Editing an antibody Fv against a bacterial DUF2442 protein

The surface this antibody covered on its target, a bacterial DUF2442 domain-containing protein, was mostly loop, with a few helical residues. It mixed prolines and aromatic rings with acidic side chains and backbone groups available for hydrogen bonding. Every structure and binding change described here was predicted by computation, and none was observed in an experiment.

Target sequence: MLHVTFASHLGGHRLHLCFNDGTAGDIDLATNLDGPIFEPLRNVEYFANFDLSGPTLEWPNGADFAPEYLRDLVLDSASVTHADG

Starting design: VH: EVQLQQSGPELVKPGASVKISCKASGYTFTKYNMNWVKQSHGKSLEWIGDIYPGVGVTSYNQKFKARATLTVDKSSSTAYMELRSLTSEDSAVYYCVKQDRASSPRYGLDVWGTGTTVTVSS VL: DIVMTQSPASLAVSLGQRATISCRASKSLKRFDRNVLHWYQQKPGQPPKLLIYLASNLKSGVPVRFSGSGSGTDFTLNIHPVEEEDVATYYCQHSLEIPPTFGSGTKLEIK

This is the structural model for those sequences.
């Protein structure tokens, strides 16, 4: 089962994530906070109070993201940052 | 250790309001959701809502949302629940309850307060 | 709202025997690899006390004679062996989504 093994807050809505399949990278969740359960996460102080008590990120009100969704965001960010230089 | 000391019993008239206090000690007050639970006649348990004291973010059970207000005073580590437009059905014991995990509501309601009995007289 | 149905409403058990309390949810409580269901004990005149979280995990200080099992919609609290101090009402509760809701309770007595 895919799960997040490590997460650290980089400031704003940015996180560094590691997964049990070896995937790792940085994401910015600022545009992924739509809906009532995610509204408090727009406040950066609230956003920073996450934990990995289960298989993924979770916040005080129970907001979370599927591990697969987060990994897709990491992979999509890696795709963008692999532009030929 | 962790303790939640609630204000004393209340006897109120129908239509009035009550404001119950819950003084927290033994942990970082601003980091854990504080929950409020109603227990009717020593049996039925109902969740009223919660508040995250660090920022003041609240969630309410829709059943109570029109009549309940949750607030905190961070300087005194005290949570408050105000319940308005009281009826005899509001006669109950009200508990404040610390969420077990700081960053998750999904690990249960860890430490329960001493309870506040509210009696709405006819 | 998720409806939590407990059975039986009351239960009388001889000292040293097994008490079995059932809780059924109106929808699955499974979230990822976890069942988001908790058990509480409330002795007369006291606030509830968290016994078991996430269906089967004992809180620190809870005797091993308490155990929880089940998955999805059907859950069980077992007490074996039953002792005099176990006279109480037991509640299940989900916290999968808002509002978290409680079962109606099961009163355990010693016969």
């Amino acid at each position: 089962m895919l799960h997040v093994t490590f997460a650290s807050h980089l400031g704003g809505h940015r996180l560094h994530l590691c997964f049990n399949d070896g995937t790792a990278g940085d994401i910015d969740l600022a545009t992924n906070l739509d809906g009532p359960i995610f509204e408090p996460l727009r406040n950066v102080e609230y956003f920073a109070n996450f934990d990995l008590s289960g298989p993924t990120l979770e916040w005080p009100n129970g907001a979370d993201f599927a591990p697969e969704y987060l990994r897709d965001l990491v992979l999509d960010s890696a795709s963008v940052t692999h532009a030929d230089g | 250790e962790v303790q939640l000391q609630q204000s004393g019993p209340e006897l109120v008239k129908p239509g009035a309001s009550v404001k119950i206090s819950c003084k927290a000690s033994g942990y970082t007050f601003t980091k854990y959701n504080m929950n409020w639970v109603k227990q009717s006649h020593g049996k039925s348990l109902e969740w009223i809502g919660d508040i995250y004291p660090g920022v003041g973010v609240t969630s309410y059970n829709q059943k109570f949302k029109a009549r309940a207000t949750l607030t905190v005073d961070k300087s005194s580590s005290t949570a408050y629940m105000e319940l308005r437009s009281l009826t005899s059905e509001d006669s109950a014991v009200y508990y404040c309850v610390k969420q077990d995990r700081a960053s998750s509501p999904r690990y249960g309601l860890d430490v329960w307060g001493t309870g506040t009995t509210v009696t709405v007289s006819s | 709202d998720i409806v939590m149905t407990q059975s039986p409403a009351s239960l009388a058990v001889s000292l040293g025997q097994r008490a079995t309390i059932s809780c059924r949810a109106s929808k699955s409580l499974k979230r990822f690899d976890r069942n988001v269901l908790h058990w509480y004990q409330q002795k007369p005149g006291q606030p509830p006390k968290l016994l078991i979280y996430l269906a089967s995990n004992l809180k620190s200080g809870v005797p091993v004679r308490f155990s929880g099992s089940g998955s999805g919609t059907d859950f069980t609290l077992n007490i074996h062996p039953v002792e005099e101090e176990d006279v109480a009402t037991y509640y299940c509760q989900h916290s999968l989504e808002i509002p978290p809701t409680f079962g109606s309770g099961t009163k355990l007595e010693i016969k």

Antibody residues are marked VH or VL, and numbering runs sequentially along each chain.

1. The first edit was VH asparagine 33 to leucine, and predicted binding worsened. In CDR-H1, the asparagine had rested against the target's Pro60 and hydrogen-bonded to its backbone. The mutant could not be placed reliably on the target, perhaps because leucine has no polar group to make that bond.

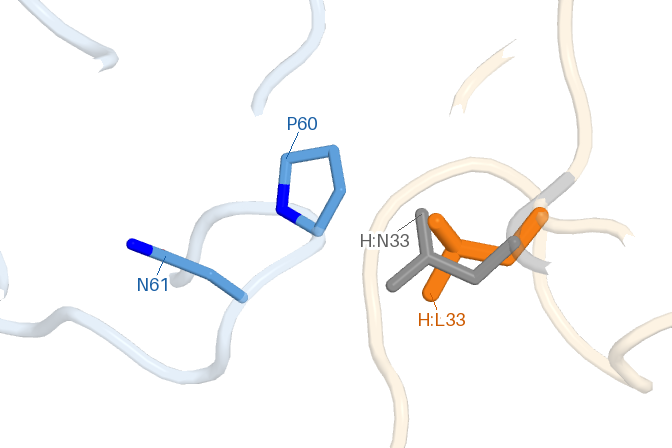
VH asparagine 33 to leucine beside target Pro60 and Asn61, with the old side chain gray, the new one orange and the target's residues blue. Only one of the repeated predictions is pictured each time, with dashes for its possible hydrogen bonds; a bond that most other predictions lack is treated as absent in the text.

2. For VH glycine 54 to valine, the predicted effect on binding was strongly unfavorable. This CDR-H2 glycine had only grazed the target's Glu45, and the mutant's binding position was uncertain. So faint a contact explains little, but the loop may need a backbone shape that glycine adopts more easily than valine.

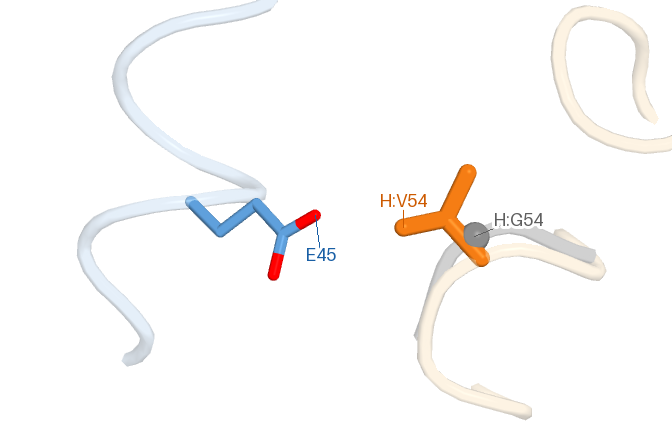
VH glycine 54 to valine, near target Glu45.

3. When VH glutamine 99 to alanine was modeled, the complex was stabilized. The glutamine, in CDR-H3, had hydrogen-bonded to the backbone of target Pro60, whereas alanine made no consistent contact. Elsewhere, VH Lys31 gained a hydrogen bond to target Asn49, as did VH Arg101 to target Ser53. VH Ser103 settled against target Pro60, giving up bonds to the target's Asn49 side chain and Trp59 backbone. The smaller residue may have let the loops seat themselves better. This became the best design so far.

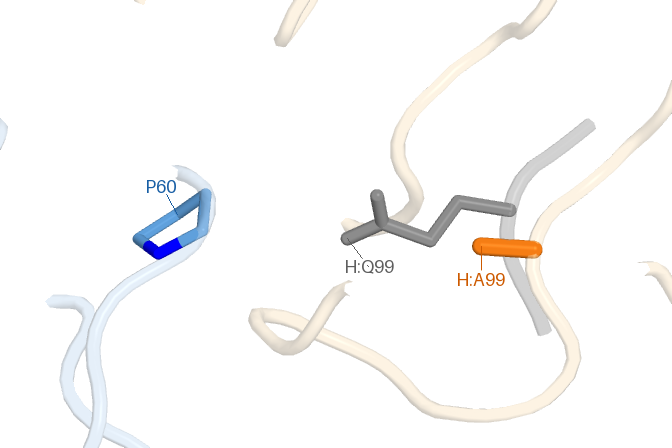
VH glutamine 99 to alanine, near target Pro60.

4. After VH tyrosine 107 to histidine and VL aspartate 33 to glutamate, the modeled interface was plausibly more stable. In CDR-H3, histidine kept the tyrosine's hydrogen bond to target Ser53 but not its bond to the backbone of target Gly54. In CDR-L1, glutamate lay against target Met1, as aspartate had. VH Arg101 traded its hydrogen bond to target Ser53 for a salt bridge with target Asp51, VL Phe32 reached target Phe65, and VH Arg106 lost its packing against target Glu58. Neither edit could be credited alone, and both were carried forward.

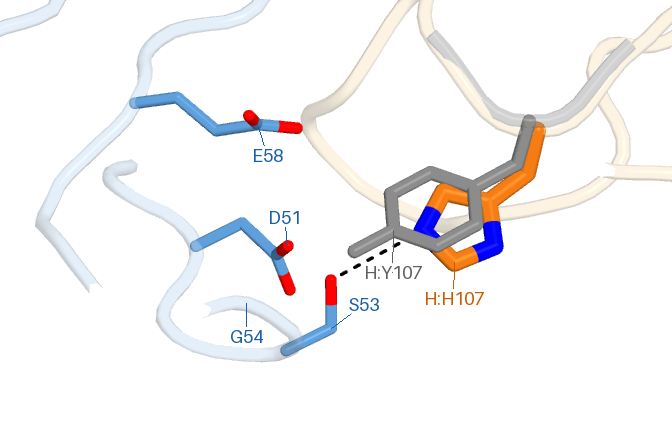
VH tyrosine 107 to histidine, with target Asp51, Ser53, Gly54 and Glu58.

5. Here the edit was VH tyrosine 52 to leucine, and predicted binding worsened sharply. Leucine still touched the target's Tyr46, Asn49 and Pro60 from CDR-H2, but Asn49 lost its hydrogen bonds to both this position and VH Lys31. A short, branched side chain probably fills this space less well than a flat ring, which suits aromatic and proline neighbors.

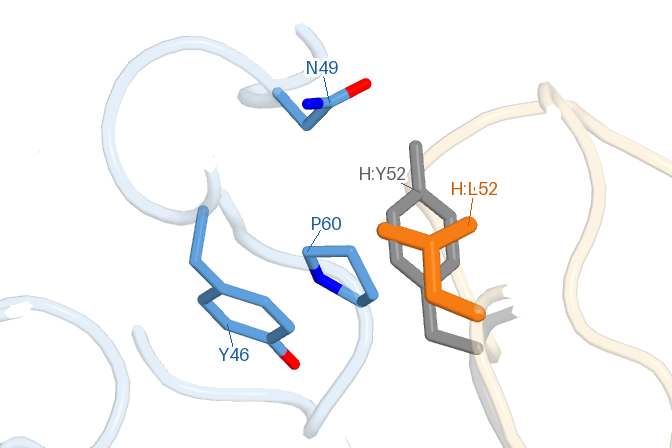
VH tyrosine 52 to leucine, with target Tyr46, Asn49 and Pro60.

6. The computed effect of VH serine 59 to arginine on binding was very unfavorable. Serine had just brushed target Asn61 from CDR-H2, and arginine pressed against it. Among other shifts, VL Arg34 gained a bond to the backbone of target Ser53 but lost its contact with target Pro55 and its salt bridge with target Glu58. Making room for the long side chain may have disturbed better interactions elsewhere.

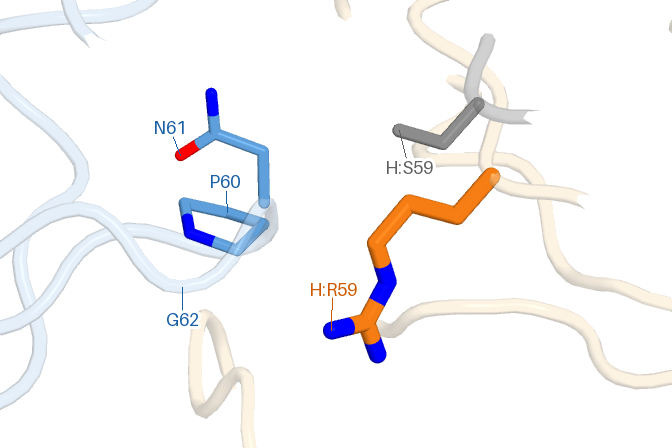
VH serine 59 to arginine, with target Pro60, Asn61 and Gly62.

7. When VH tyrosine 52 to arginine and VH proline 105 to glycine were modeled together, the complex was greatly destabilized. The tyrosine had lain against the target's Tyr46, Asn49 and Pro60, and the CDR-H3 proline against its Pro60 and Gly62. No dependable arrangement emerged for the mutant. Either a charge in place of the aromatic ring or a floppier loop could have been responsible.

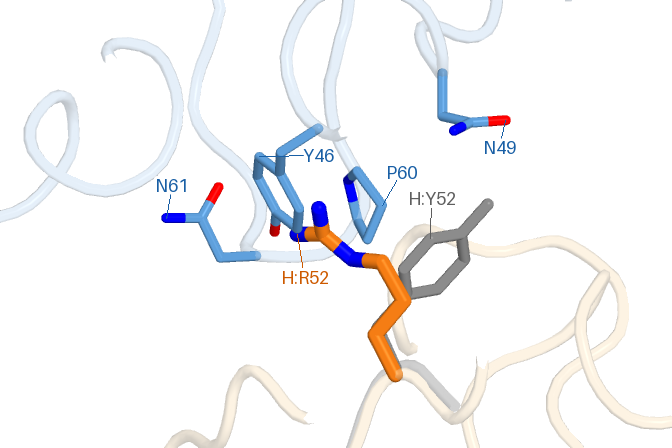
VH tyrosine 52 to arginine, with the mutant overlaid on the earlier design's pose beside target Tyr46, Asn49, Pro60 and Asn61.

8. With VH asparagine 33 to tyrosine, the predicted interface was plausibly far less stable. The mutant's placement was too uncertain to show new contacts. Tyrosine can form hydrogen bonds, but its hydroxyl sits at the end of a large ring, probably too far out to take over asparagine's bond to the backbone of target Pro60.

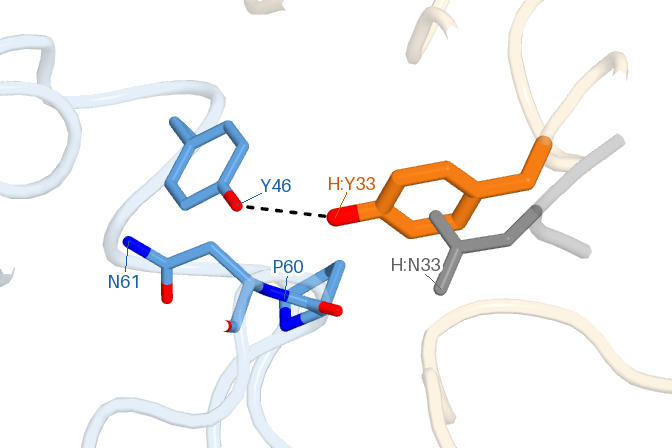
VH asparagine 33 to tyrosine, with target Tyr46, Pro60 and Asn61.

9. This mutant changed VH proline 105 to leucine, and predicted binding fell steeply. Proline had fitted against target Pro60 and Gly62, while the leucine version found no convincing fit. Proline is compact and restricts its own backbone, so it may both shape CDR-H3 and let it approach the target closely.

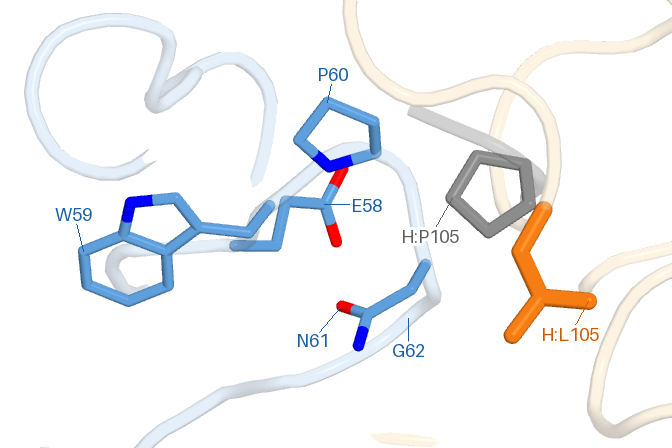
VH proline 105 to leucine, with the target stretch from Glu58 to Gly62.

10. The binding prediction for VH serine 103 to aspartate was strongly unfavorable. This CDR-H3 serine had hydrogen-bonded to the backbone of target Asn49 and touched target Pro60. Where the aspartate would sit remained unclear. A larger, negatively charged group would likely be costly to bury here, particularly near the target's Asp51.

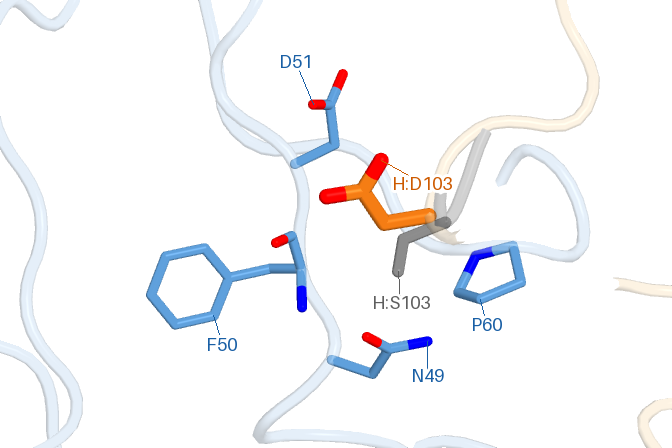
VH serine 103 to aspartate, with target Asn49, Phe50, Asp51 and Pro60.

11. When VH asparagine 33 to tryptophan was modeled, the complex was severely destabilized. As with leucine and tyrosine, no trustworthy bound structure resulted. Taken together, these replacements suggested that the spot beside target Pro60 suits a small polar side chain, with bulky rings tolerated least.

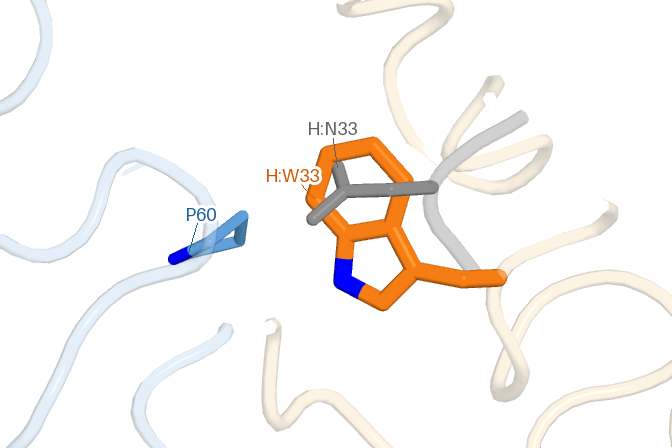
VH asparagine 33 to tryptophan, near target Pro60.

12. After VH valine 55 to threonine and VH serine 104 to tyrosine, the computed interface was plausibly much less stable. The CDR-H2 valine had leaned on the target's Glu45 and Tyr46. The CDR-H3 serine had touched the target's Asp51 and Glu58, hydrogen-bonding to the latter. The mutant's contacts could not be read with confidence. Crowding by tyrosine is a reasonable guess, but its effect could not be separated from threonine's added polarity.

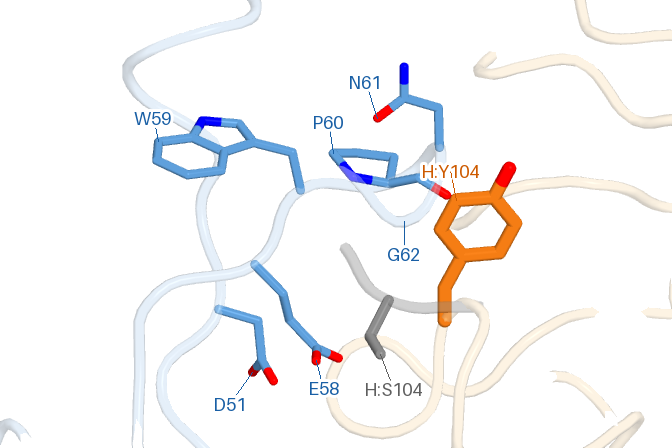
VH serine 104 to tyrosine, with the mutant overlaid on the earlier design's pose beside target Asp51 and Glu58 to Gly62.

13. The edits here were VL phenylalanine 32 to histidine and VL arginine 34 to histidine, both in CDR-L1, and predicted binding worsened greatly. Phenylalanine had spread across the target's Thr56, Asp64, Phe65, Ala66 and Pro67, whereas its replacement touched target Pro55 and Thr56 and hydrogen-bonded to Asp64. Arginine had lain along the target's Gly54 and Pro55 and formed a salt bridge with its Glu58, but VL His34 scarcely reached Gly54. VH Ser104 also lost packing. Reduced nonpolar contact and the missing charge pair may both have mattered.

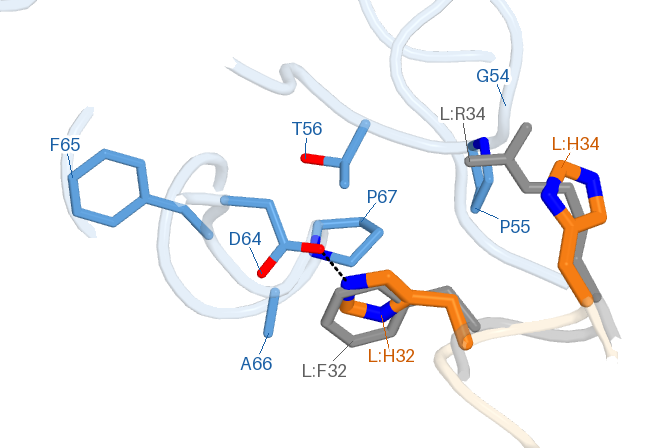
VL phenylalanine 32 and arginine 34 each to histidine, with target Gly54 to Thr56 and Asp64 to Pro67.

14. For VL glutamate 33 to valine with VL arginine 34 to histidine, the expected effect on binding was highly unfavorable. The glutamate had touched target Met1 and the arginine had paired with target Glu58. With both replaced, the antibody had no well-defined position on the target, so contacts could not show how much each edit cost.

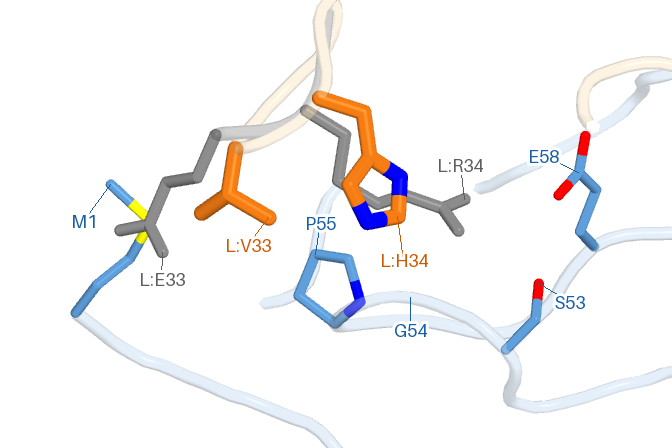
VL glutamate 33 to valine and VL arginine 34 to histidine, with target Met1, Ser53, Gly54, Pro55 and Glu58.

15. When VL arginine 34 to histidine was modeled alone, the complex was destabilized. Shorter and mostly uncharged, histidine kept neither the salt bridge to target Glu58 nor steady contact with target Gly54 and Pro55. VH Ser104 also lost packing against target Glu58, and VL Phe32 against target Phe65. The setback was smaller than in mutants 13 and 14, suggesting that the accompanying edits at VL positions 32 and 33 had added to the harm.

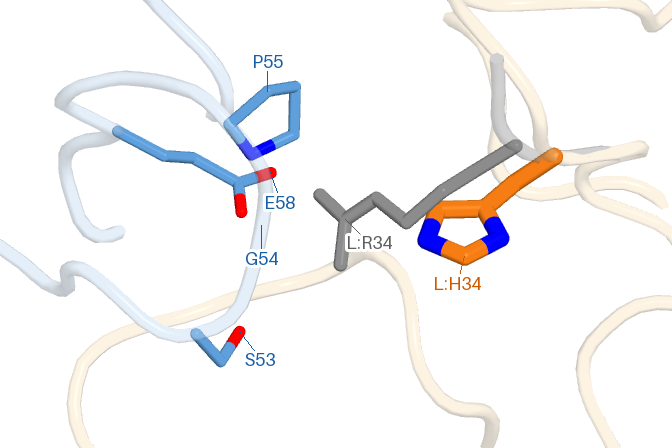
VL arginine 34 to histidine, with target Ser53, Gly54, Pro55 and Glu58.

16. Following VH valine 57 to proline, the modeled interface was plausibly far less stable. Valine had offered a nonpolar surface to the target's helical residues Pro40 and Tyr46, and the mutant yielded no reliable binding geometry. Proline is also nonpolar, but its constrained backbone and missing amide hydrogen may have distorted CDR-H2.

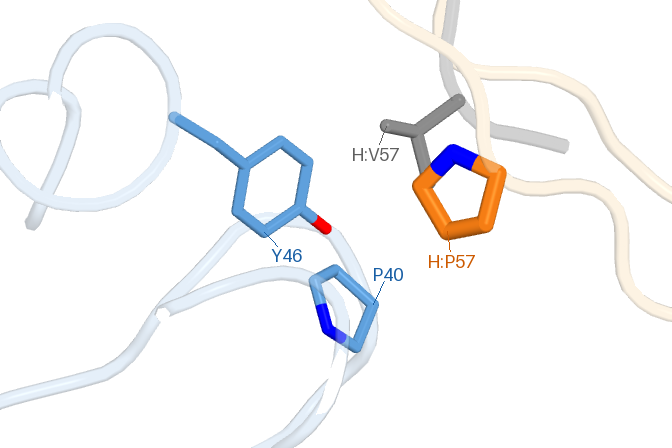
VH valine 57 to proline, with target Pro40 and Tyr46.

17. This time the edit was VH tyrosine 52 to phenylalanine, and predicted binding improved. The ring stayed against the target's Tyr46, Asn49 and Pro60, while the hydrogen bond to Asn49 went with the hydroxyl. Set beside the leucine mutant, this pointed to the ring as the useful feature. The contacts did not explain the gain itself, though the hydroxyl may have cost more to take out of water than its bond repaid. This became the best design so far.

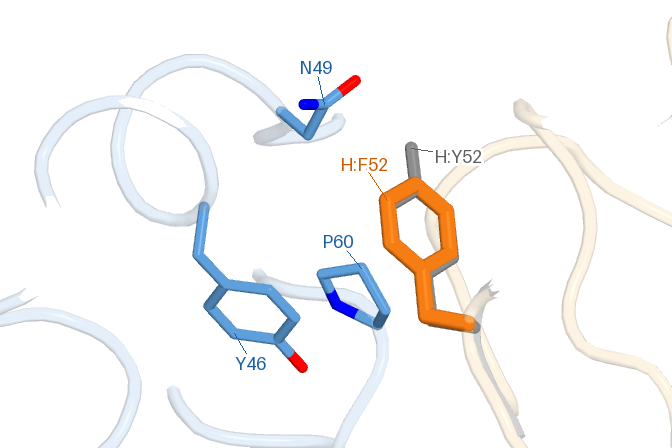
VH tyrosine 52 to phenylalanine, with target Tyr46, Asn49 and Pro60.

18. For VH serine 103 to alanine, the predicted effect on binding was roughly neutral. Alanine lost the hydrogen bond to the backbone of target Asn49, stayed against target Pro60 and picked up contact with target Phe50. Given the aspartate result, being small and uncharged seemed to matter more than having a hydroxyl. The serine was retained.

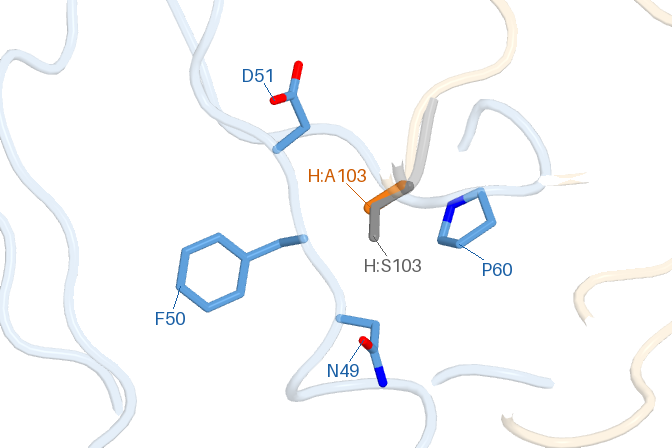
VH serine 103 to alanine, with target Asn49, Phe50, Asp51 and Pro60.

The best design overall was mutant 17, which was predicted to bind far better than the start and had a confidently modeled interface. It carried VH tyrosine 52 to phenylalanine, VH glutamine 99 to alanine, VH tyrosine 107 to histidine and VL aspartate 33 to glutamate.

Final design: VH: EVQLQQSGPELVKPGASVKISCKASGYTFTKYNMNWVKQSHGKSLEWIGDIFPGVGVTSYNQKFKARATLTVDKSSSTAYMELRSLTSEDSAVYYCVKADRASSPRHGLDVWGTGTTVTVSS VL: DIVMTQSPASLAVSLGQRATISCRASKSLKRFERNVLHWYQQKPGQPPKLLIYLASNLKSGVPVRFSGSGSGTDFTLNIHPVEEEDVATYYCQHSLEIPPTFGSGTKLEIK

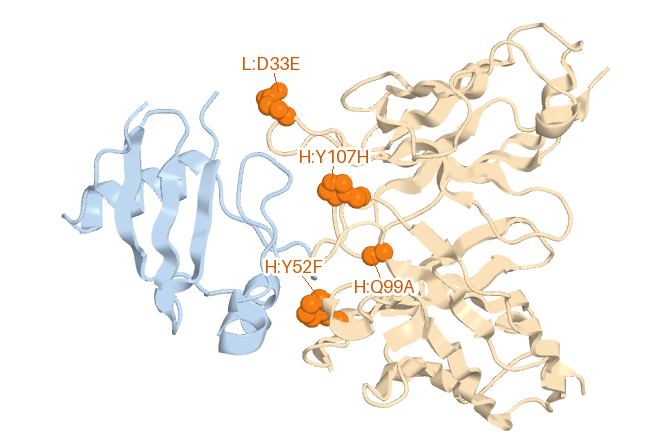
The whole final complex, with the target pale blue, the antibody pale orange and the side chains that differ from the start as orange spheres.

The predictions favored a close fit around the target's Pro60: a small hydrogen-bonding residue at VH Asn33, an aromatic ring at VH Phe52, serine or alanine at VH position 103, and the compact, rigid VH Pro105. Alanine was preferred to glutamine at VH position 99, while the nonpolar VH Val55 and Val57 covered the patch around target Tyr46.

On the acidic part of the surface, the favored design paired VH Arg101, VH Arg106, VL Arg31 and VL Arg34 with the target's Asp51, Glu58 and Asp64, although VL Arg34 was the only one of these arginines tested. VL Phe32 laid a nonpolar ring against the target's Thr56 and Phe65 to Pro67, and the small VH Ser104 hydrogen-bonded to target Glu58. VH His107 and VL Glu33 were favored as a pair.

The predictions argued against larger side chains at VH positions 33, 54, 59 and 105, losing the ring at VH 52, proline at VH 57, a negative charge at VH 103 and giving up the long, positive side chain at VL 34. They tolerated losing individual hydrogen bonds where the surrounding packing and charge pairing held.